# Side-chain swaps in a minibinder against a hydrogenase expression/formation protein

A lone tryptophan marks the binding site on this target, a hydrogenase expression/formation protein from Alphaproteobacteria. It shares the site with leucines, prolines and several acidic side chains.

Target sequence: MSVLELPLVQGLTTRHGMPVLHTLEQAQAGYVLLLLPSHARIHLETPDLAAILPDLLQLGAAHLRGAQPISGAVADAALEAELVRNEGDLSLPALVVLENGQVKANIARMRDWDTYVSRFGALFAPSTTADGEPVV

Starting minibinder, 67 residues: SEEDREFLENLYLIYEAGVDGLKQMFKREFGTGQKAPAGLPKAIFKLRRKFEKILDAYLEEMRRLRQ

Predicted complex (target, then binder):
Amino acid sequence: MSVLELPLVQGLTTRHGMPVLHTLEQAQAGYVLLLLPSHARIHLETPDLAAILPDLLQLGAAHLRGAQPISGAVADAALEAELVRNEGDLSLPALVVLENGQVKANIARMRDWDTYVSRFGALFAPSTTADGEPVV
Amino acid sequence: SEEDREFLENLYLIYEAGVDGLKQMFKREFGTGQKAPAGLPKAIFKLRRKFEKILDAYLEEMRRLRQ
């Protein structure tokens, strides 16, 4: 059975309109939260990540507050395999954060909510020189 | 075997339906005010632990029966 046929994953690609990506070139603008759903091996955590991915997207959008667009997507088998290799044999299922088509971060496996809040806070924080306080 | 594959696929689909049910229940109960409450990931984790135990018990029993 293809993992893309799981109802929760189909909910992502149909109801939420998240594309299935075949290459990183399809994700050239803004942030993309890319689900690697474990095409090669059945894993109970895949429904877990699929279930919360829309909520993770809202979390990321809240941190970005319109500074950049953010969207969700699901990797096909070939893209997943490429990213697993390139990310040091990434444990699946996983979330890969793309910024302008480049891997910014990965989060292996299903994590608790506080972990996502912490990781997204650090990840989407504006890259800044110090906002020096001119007032003393 | 074919029987083990059929069991694993059925367990996976039942689990998936359970996760979907939890998601729908949290949306209905908490509405728009808290769209990703900390409770949903915890509830999903508890459900997965139960299914992992079911899977382990099945595999152990199949090993016993095949001796």
């Amino acid at each position: 059975m293809s993992v893309l046929e799981l109802p929760l994953v189909q909910g992502l690609t149909t109801r939420h309109g998240m594309p299935v990506l075949h290459t990183l070139e399809q994700a050239q603008a803004g942030y993309v939260l890319l689900l690697l759903p474990s095409h090669a091996r059945i894993h109970l955590e895949t429904p877990d990540l699929a279930a919360i991915l829309p909520d993770l997207l809202q979390l990321g959008a809240a941190h970005l507050r319109g500074a950049q667009p953010i969207s969700g997507a699901v990797a096909d088998a070939a893209l997943e395999a490429e990213l697993v290799r390139n990310e040091g044999d990434l444990s699946l299922p996983a979330l890969v954060v793309l910024e302008n088509g480049q891997v910014k971060a990965n989060i292996a496996r299903m994590r608790d909510w506080d972990t996502y809040v912490s990781r997204f806070g650090a990840l989407f924080a504006p890259s800044t020189t110090a906002d020096g306080e001119p007032v003393v | 075997s074919e029987e083990d594959r059929e069991f694993l696929e059925n367990l996976y689909l039942i689990y998936e339906a359970g996760v979907d049910g939890l998601k729908q229940m949290f949306k209905r109960e908490f509405g728009t005010g808290q769209k990703a409450p900390a409770g949903l990931p915890k509830a999903i984790f508890k459900l997965r632990r139960k299914f992992e135990k079911i899977l382990d018990a099945y595999l152990e029993e199949m090993r016993r029966l095949r001796q």

Every structure and change in binding described here was computed, not measured. Each candidate was made from the current lead, the best design up to that point, and its swaps were carried forward only if it took the lead.

## 1. E16T

E16T probably left the binder holding the target less tightly, according to the prediction. Glu16, on binder helix 1, had rested against target Pro7, Leu8 and Pro47 and hydrogen-bonded to the Leu8 backbone. No reliable pose emerged with threonine, so the cause remained uncertain. The starting design stayed the lead.

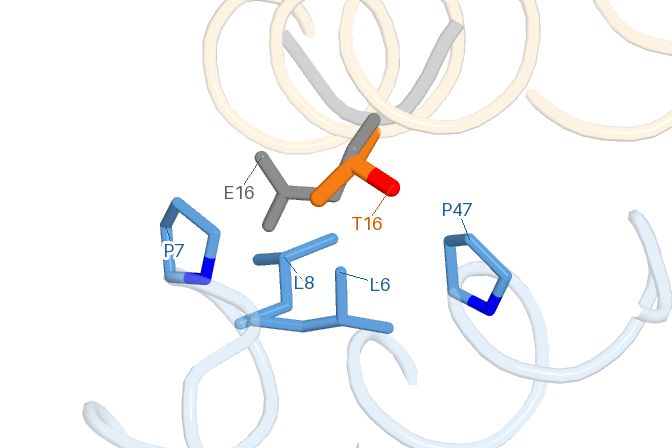
E16T, with the old side chain gray, the new one orange, and target Leu6, Pro7, Leu8 and Pro47 blue. Here and below, any dashes link polar atoms that lie close in one sampled model; the text follows the consensus of the predictions, so the two can differ.

## 2. P37K

With the current lead as the baseline, P37K greatly raised predicted affinity. Pro37, on binder helix 2, had made no lasting target contact. Lysine lay against target Asp55 and Trp113 and hydrogen-bonded to Gln58. Its long, positively tipped chain plausibly suited a patch that is both aromatic and acidic. P37K was carried forward.

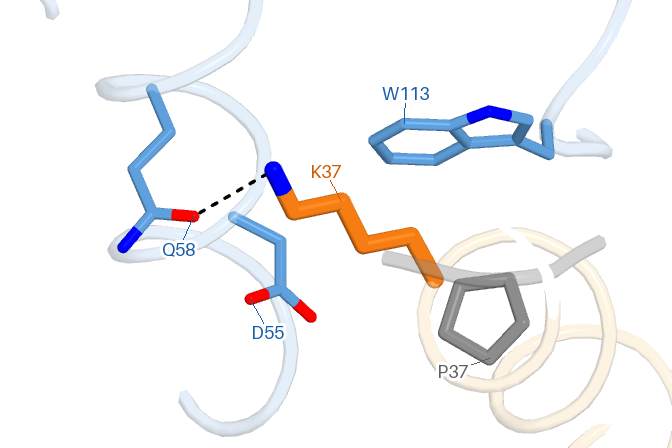
P37K beside target Asp55, Gln58 and Trp113.

## 3. Y15F+R48E

Y15F+R48E appeared to impair modelled binding severely. Binder Tyr15 had hydrogen-bonded to target Asp48, while binder Arg48 had formed a salt bridge with it and touched target Leu44 and Glu45. The candidate could not be placed with confidence. Removing a hydroxyl or bringing an acid near two others could each have hurt, but their effects were not separated.

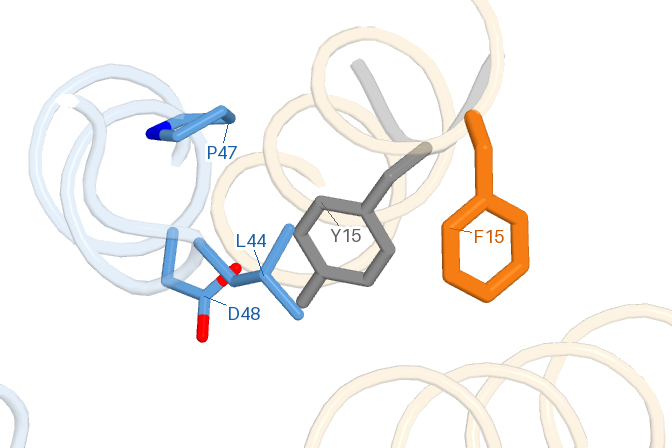
Y15F laid onto the earlier pose, with target Leu44, Pro47 and Asp48.

## 4. Y15K

Once Y15K was introduced, the design became a much weaker predicted binder. The Tyr15 ring had covered target Leu44, Pro47 and Asp48, and lysine yielded no dependable pose. A positive charge near Asp48 was apparently no substitute for a flat ring bearing a hydroxyl.

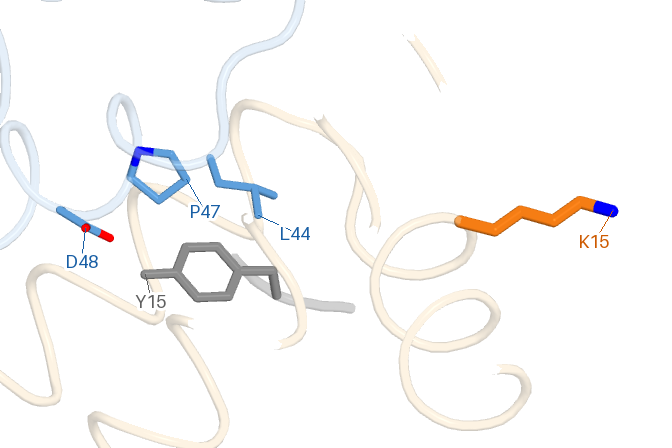
Y15K laid onto the earlier pose, with target Leu44, Pro47 and Asp48.

## 5. V19W

The binder bearing V19W was predicted to engage the target far less tightly than the current lead. Val19, on helix 1, had nestled against target Leu8 and Pro47. Tryptophan may have been too bulky for that space, though no trustworthy structure was available to confirm it.

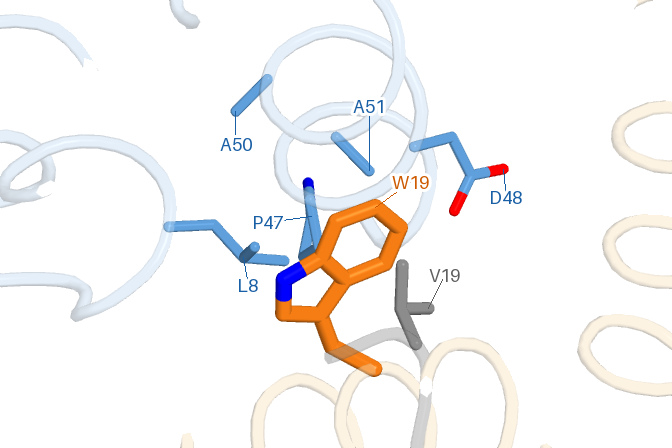
V19W laid onto the earlier pose, near target Leu8, Pro47 and Ala51.

## 6. L13D

Set against the current lead, L13D fell far short in computed binding. Leu13, on binder helix 1, had touched target Met1, and the aspartate variant found no convincing pose. A short, charged side chain was presumably a poor partner for the greasy methionine.

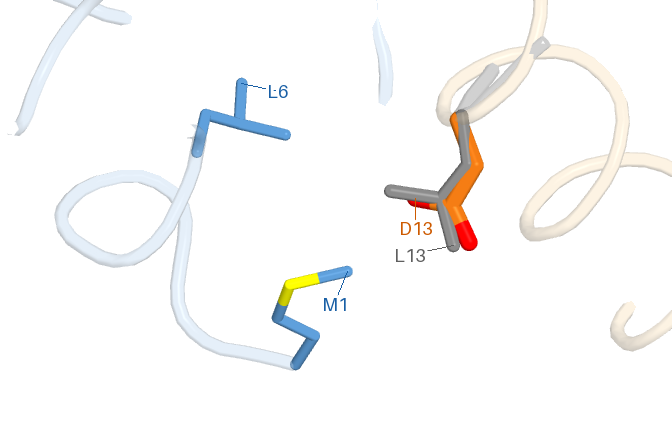
L13D laid onto the earlier pose, with target Met1 and Leu6.

## 7. K37Y

K37Y probably loosened the binder's modelled grip a great deal. Tyrosine still touched target Asp55 but lost lysine's contact with Trp113 and its hydrogen bond to Gln58. Those losses, with the missing positive charge, likely outweighed any relief as binder Glu52 ceased to sit near the like-charged target Glu45. Lys37 stayed.

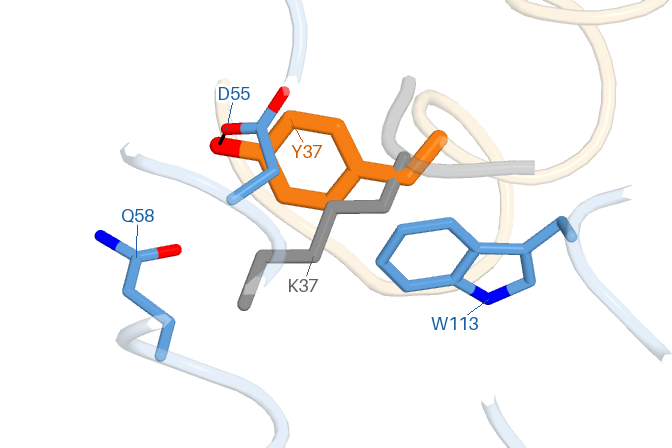
K37Y beside target Asp55, Gln58 and Trp113.

## 8. Y12D+K23I

Relative to the current lead, Y12D+K23I sharply lowered predicted affinity. On binder helix 1, Tyr12 had lain against target Leu6, Ile42, Leu44 and Pro47, and Lys23 had hydrogen-bonded to the backbone of target Ala51. The new pose was uncertain. A charge in a hydrophobic patch, a lost hydrogen-bond donor or both could have been responsible.

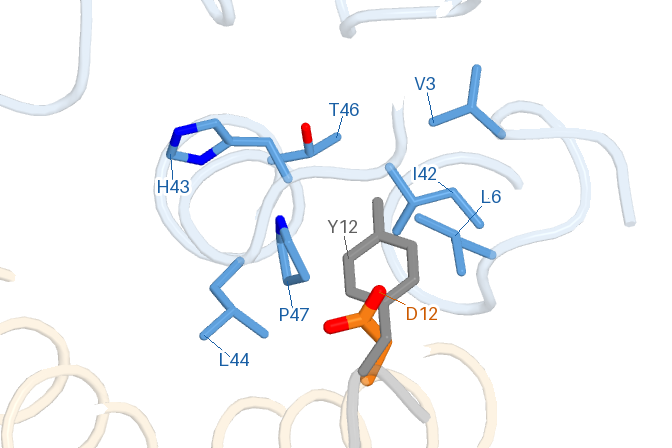
Y12D among target Leu6, Ile42, Leu44 and Pro47.

## 9. E16Y

E16Y appeared to damage computed binding badly. Glutamate had fitted beside target Pro7, Leu8 and Pro47, whereas tyrosine gave no credible complex. A rigid ring may have been hard to accommodate so near the target backbone.

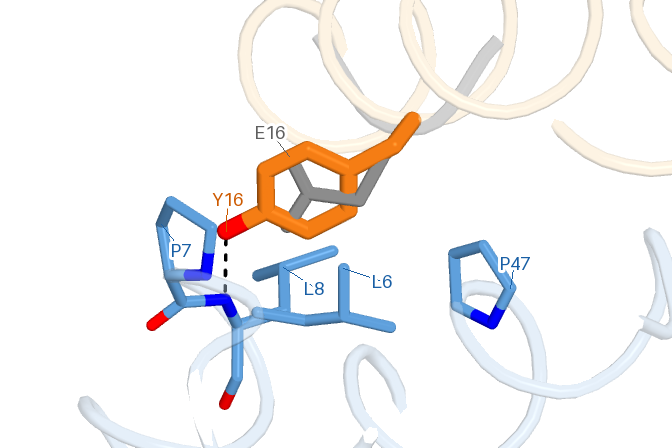
E16Y beside target Leu6, Pro7, Leu8 and Pro47.

## 10. Y12L

With Y12L in place, the design became a much tighter predicted binder. Leucine met the same target residues as tyrosine had: Leu6, Ile42, Leu44 and Pro47. The binder's own Leu8 also gained contact with target Ile42. A smaller, wholly nonpolar side chain may have let helix 1 settle more snugly on this patch. Y12L joined P37K in the current lead.

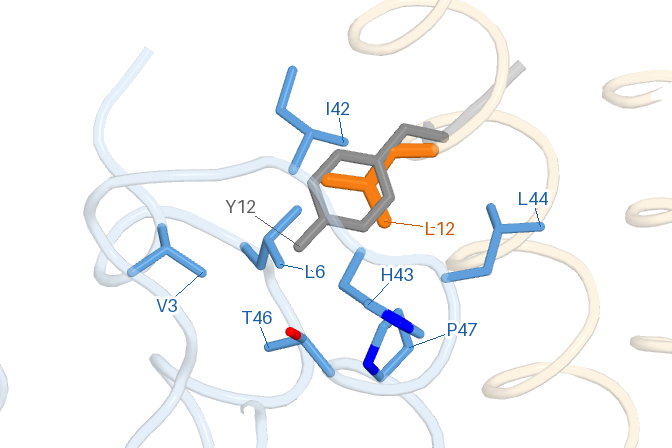
Y12L among target Leu6, Ile42, Leu44 and Pro47.

## 11. Y15W

The binder carrying Y15W was expected to hold the target far less tightly than the current lead. Tryptophan kept tyrosine's packing partners and its hydrogen bond to target Asp48, and added one to the target Leu44 backbone. Binder helix 2 gained contacts with target Ile52, Arg111 and Trp113, while binder Lys23 stopped resting on target Ala51. The contacts did not explain so large a drop.

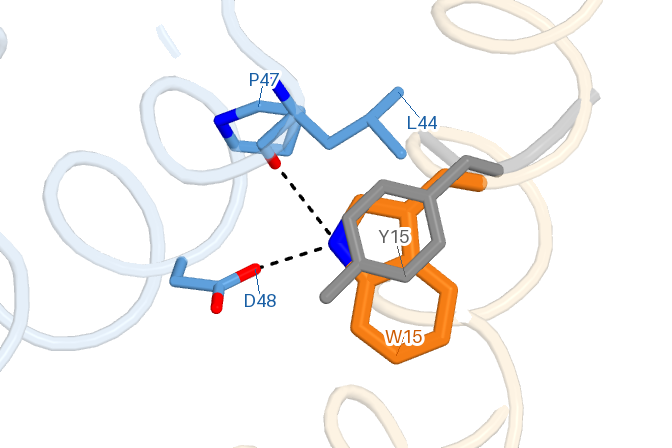
Y15W beside target Leu44, Pro47 and Asp48.

## 12. Y15M+P41W

In predicted binding, Y15M+P41W trailed the current lead by a wide margin. Methionine lacked the ring and hydroxyl that Tyr15 had presented to target Leu44, Pro47 and Asp48. On helix 2, a bulky tryptophan replaced the proline that had touched target Trp113. No reliable pose resulted, and neither swap could be blamed alone.

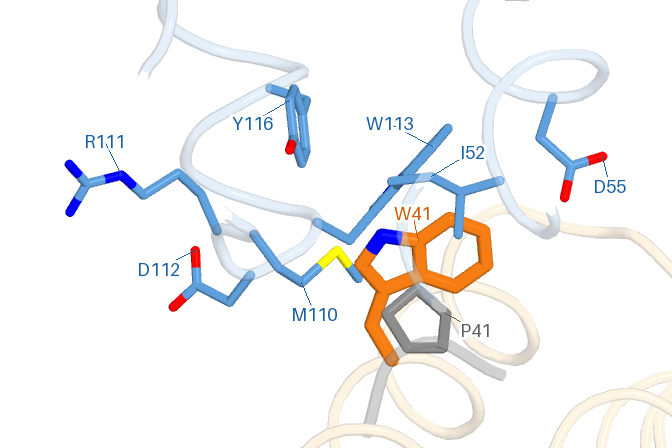
P41W near target Ile52, Met110, Asp112 and Trp113.

## 13. V19S

V19S probably left the binder much more loosely attached, judging by the prediction. Valine's contacts with target Leu8 and Pro47 had been nonpolar, and serine produced no well-defined complex. Together with V19W, this suggested that position 19 needed both modest size and hydrophobic character.

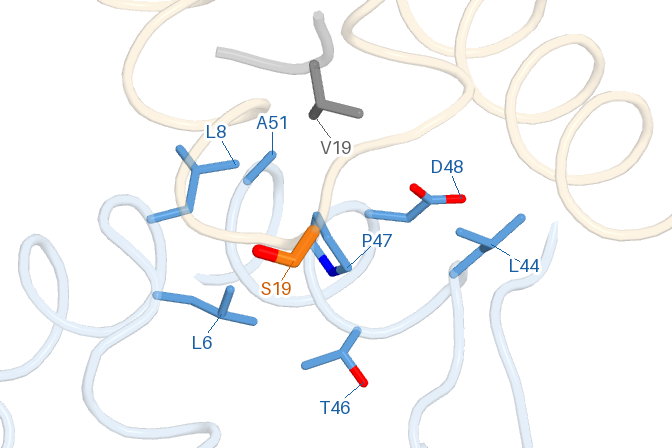
V19S laid onto the earlier pose, near target Leu8, Pro47 and Ala51.

## 14. L12D+E16F

Compared with the current lead, L12D+E16F cut computed affinity steeply. Binder Leu12 and Glu16 had both touched target Leu6 and Pro47, and their replacements could not be positioned reliably. An acid at 12 and a ring at 16 echoed candidates 8 and 9, though each swap's share was unknown.

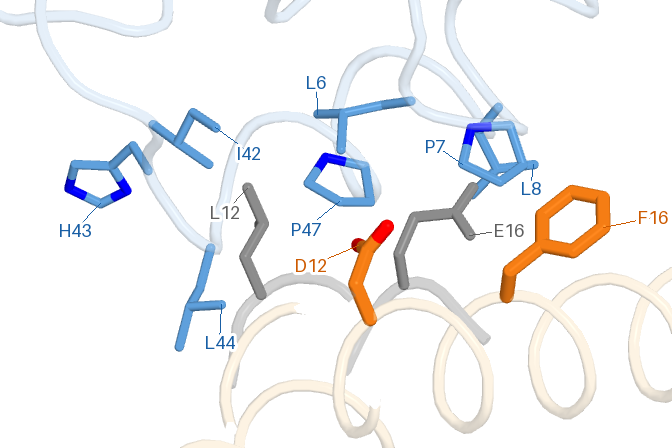
L12D+E16F with target Leu6, Leu8, Ile42, Leu44 and Pro47.

## 15. E16T+P41V

E16T+P41V appeared to improve modelled binding. Thr16 kept contact with target Leu6, Leu8 and Pro47 but gave up Pro7 and the backbone hydrogen bond. Where Pro41 had touched only target Trp113, valine also reached Met110 and Asp112. Binder Gln34 gained packing and a hydrogen bond with Trp113, and binder Lys37 formed a salt bridge with target Asp55.

E16T alone had fared worse in candidate 1, which made it tempting to credit valine. However, the lead had changed since then, and P41V was never tried alone. Both swaps were carried forward.

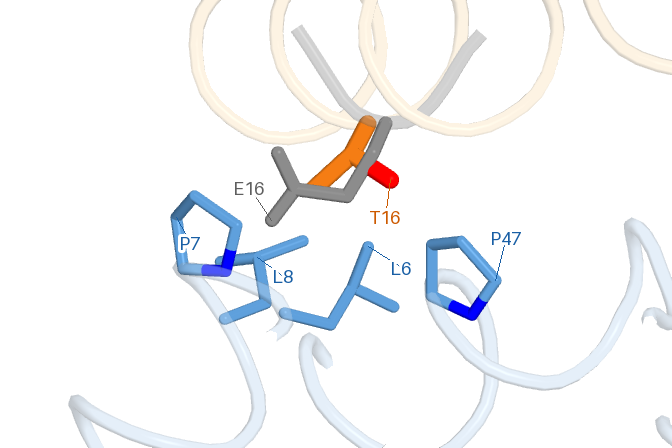
E16T beside target Leu6, Pro7, Leu8 and Pro47.

## 16. L12Y+A38S

L12Y+A38S greatly underperformed the current lead in predicted binding. Tyrosine added target His43 and Thr46 to leucine's partners, but binder Leu8 lost target Ile42. Position 38, on helix 2, touched target Trp113 as either alanine or serine. Candidate 10 pointed to tyrosine as the likelier cause, without clearing serine.

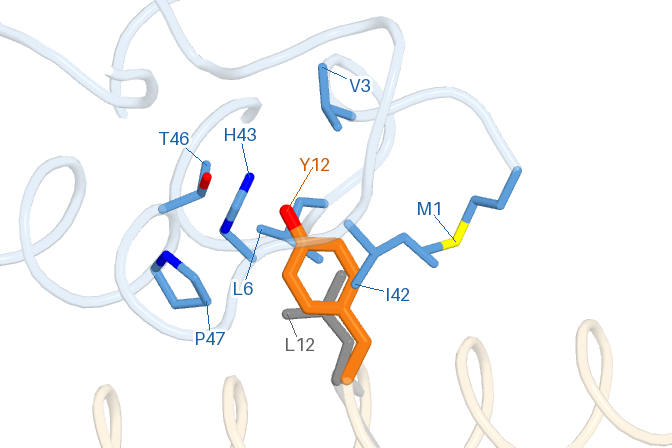
L12Y among target Leu6, Ile42, His43, Thr46 and Pro47.

## What this target wants from a binder

The best design overall was candidate 15, carrying Y12L+E16T+P37K+P41V. It had a confidently modelled interface and was predicted to bind far better than the start.

Final sequence: SEEDREFLENLLLIYTAGVDGLKQMFKREFGTGQKAKAGLVKAIFKLRRKFEKILDAYLEEMRRLRQ

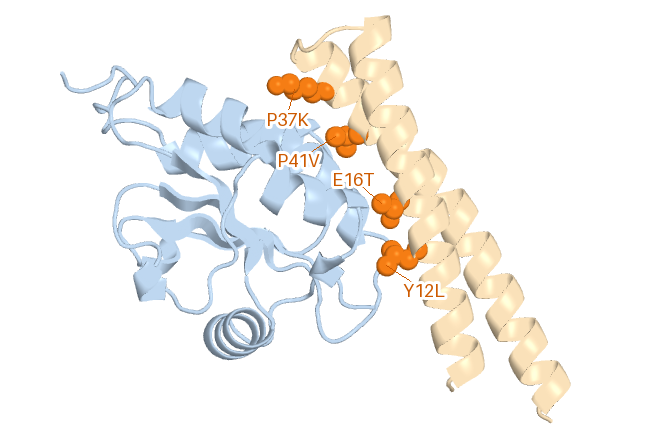
The final complex, with the target pale blue, the binder pale orange, and side chains that differ from the start as orange spheres.

On binder helix 1, the predictions favored compact hydrophobic side chains: Leu12 on target Leu6, Ile42, Leu44 and Pro47, Leu13 on target Met1, and Val19 on target Leu8 and Pro47. Position 15 did best as tyrosine, hydrogen-bonded to target Asp48. Position 16 accepted glutamate or, alongside Val41, threonine.

On binder helix 2, they favored Lys37 against target Asp55, Gln58 and Trp113, with Val41 also beside that tryptophan. Binder Arg48 paired with target Asp48 and, back on helix 1, Lys23 bonded to the target Ala51 backbone, though neither was varied alone.

The predictions disfavored acids facing the hydrophobic patch, aromatic rings at binder positions 12, 16 and 37, a very bulky or small polar residue at 19, and every candidate that replaced Tyr15, even one that made more contacts.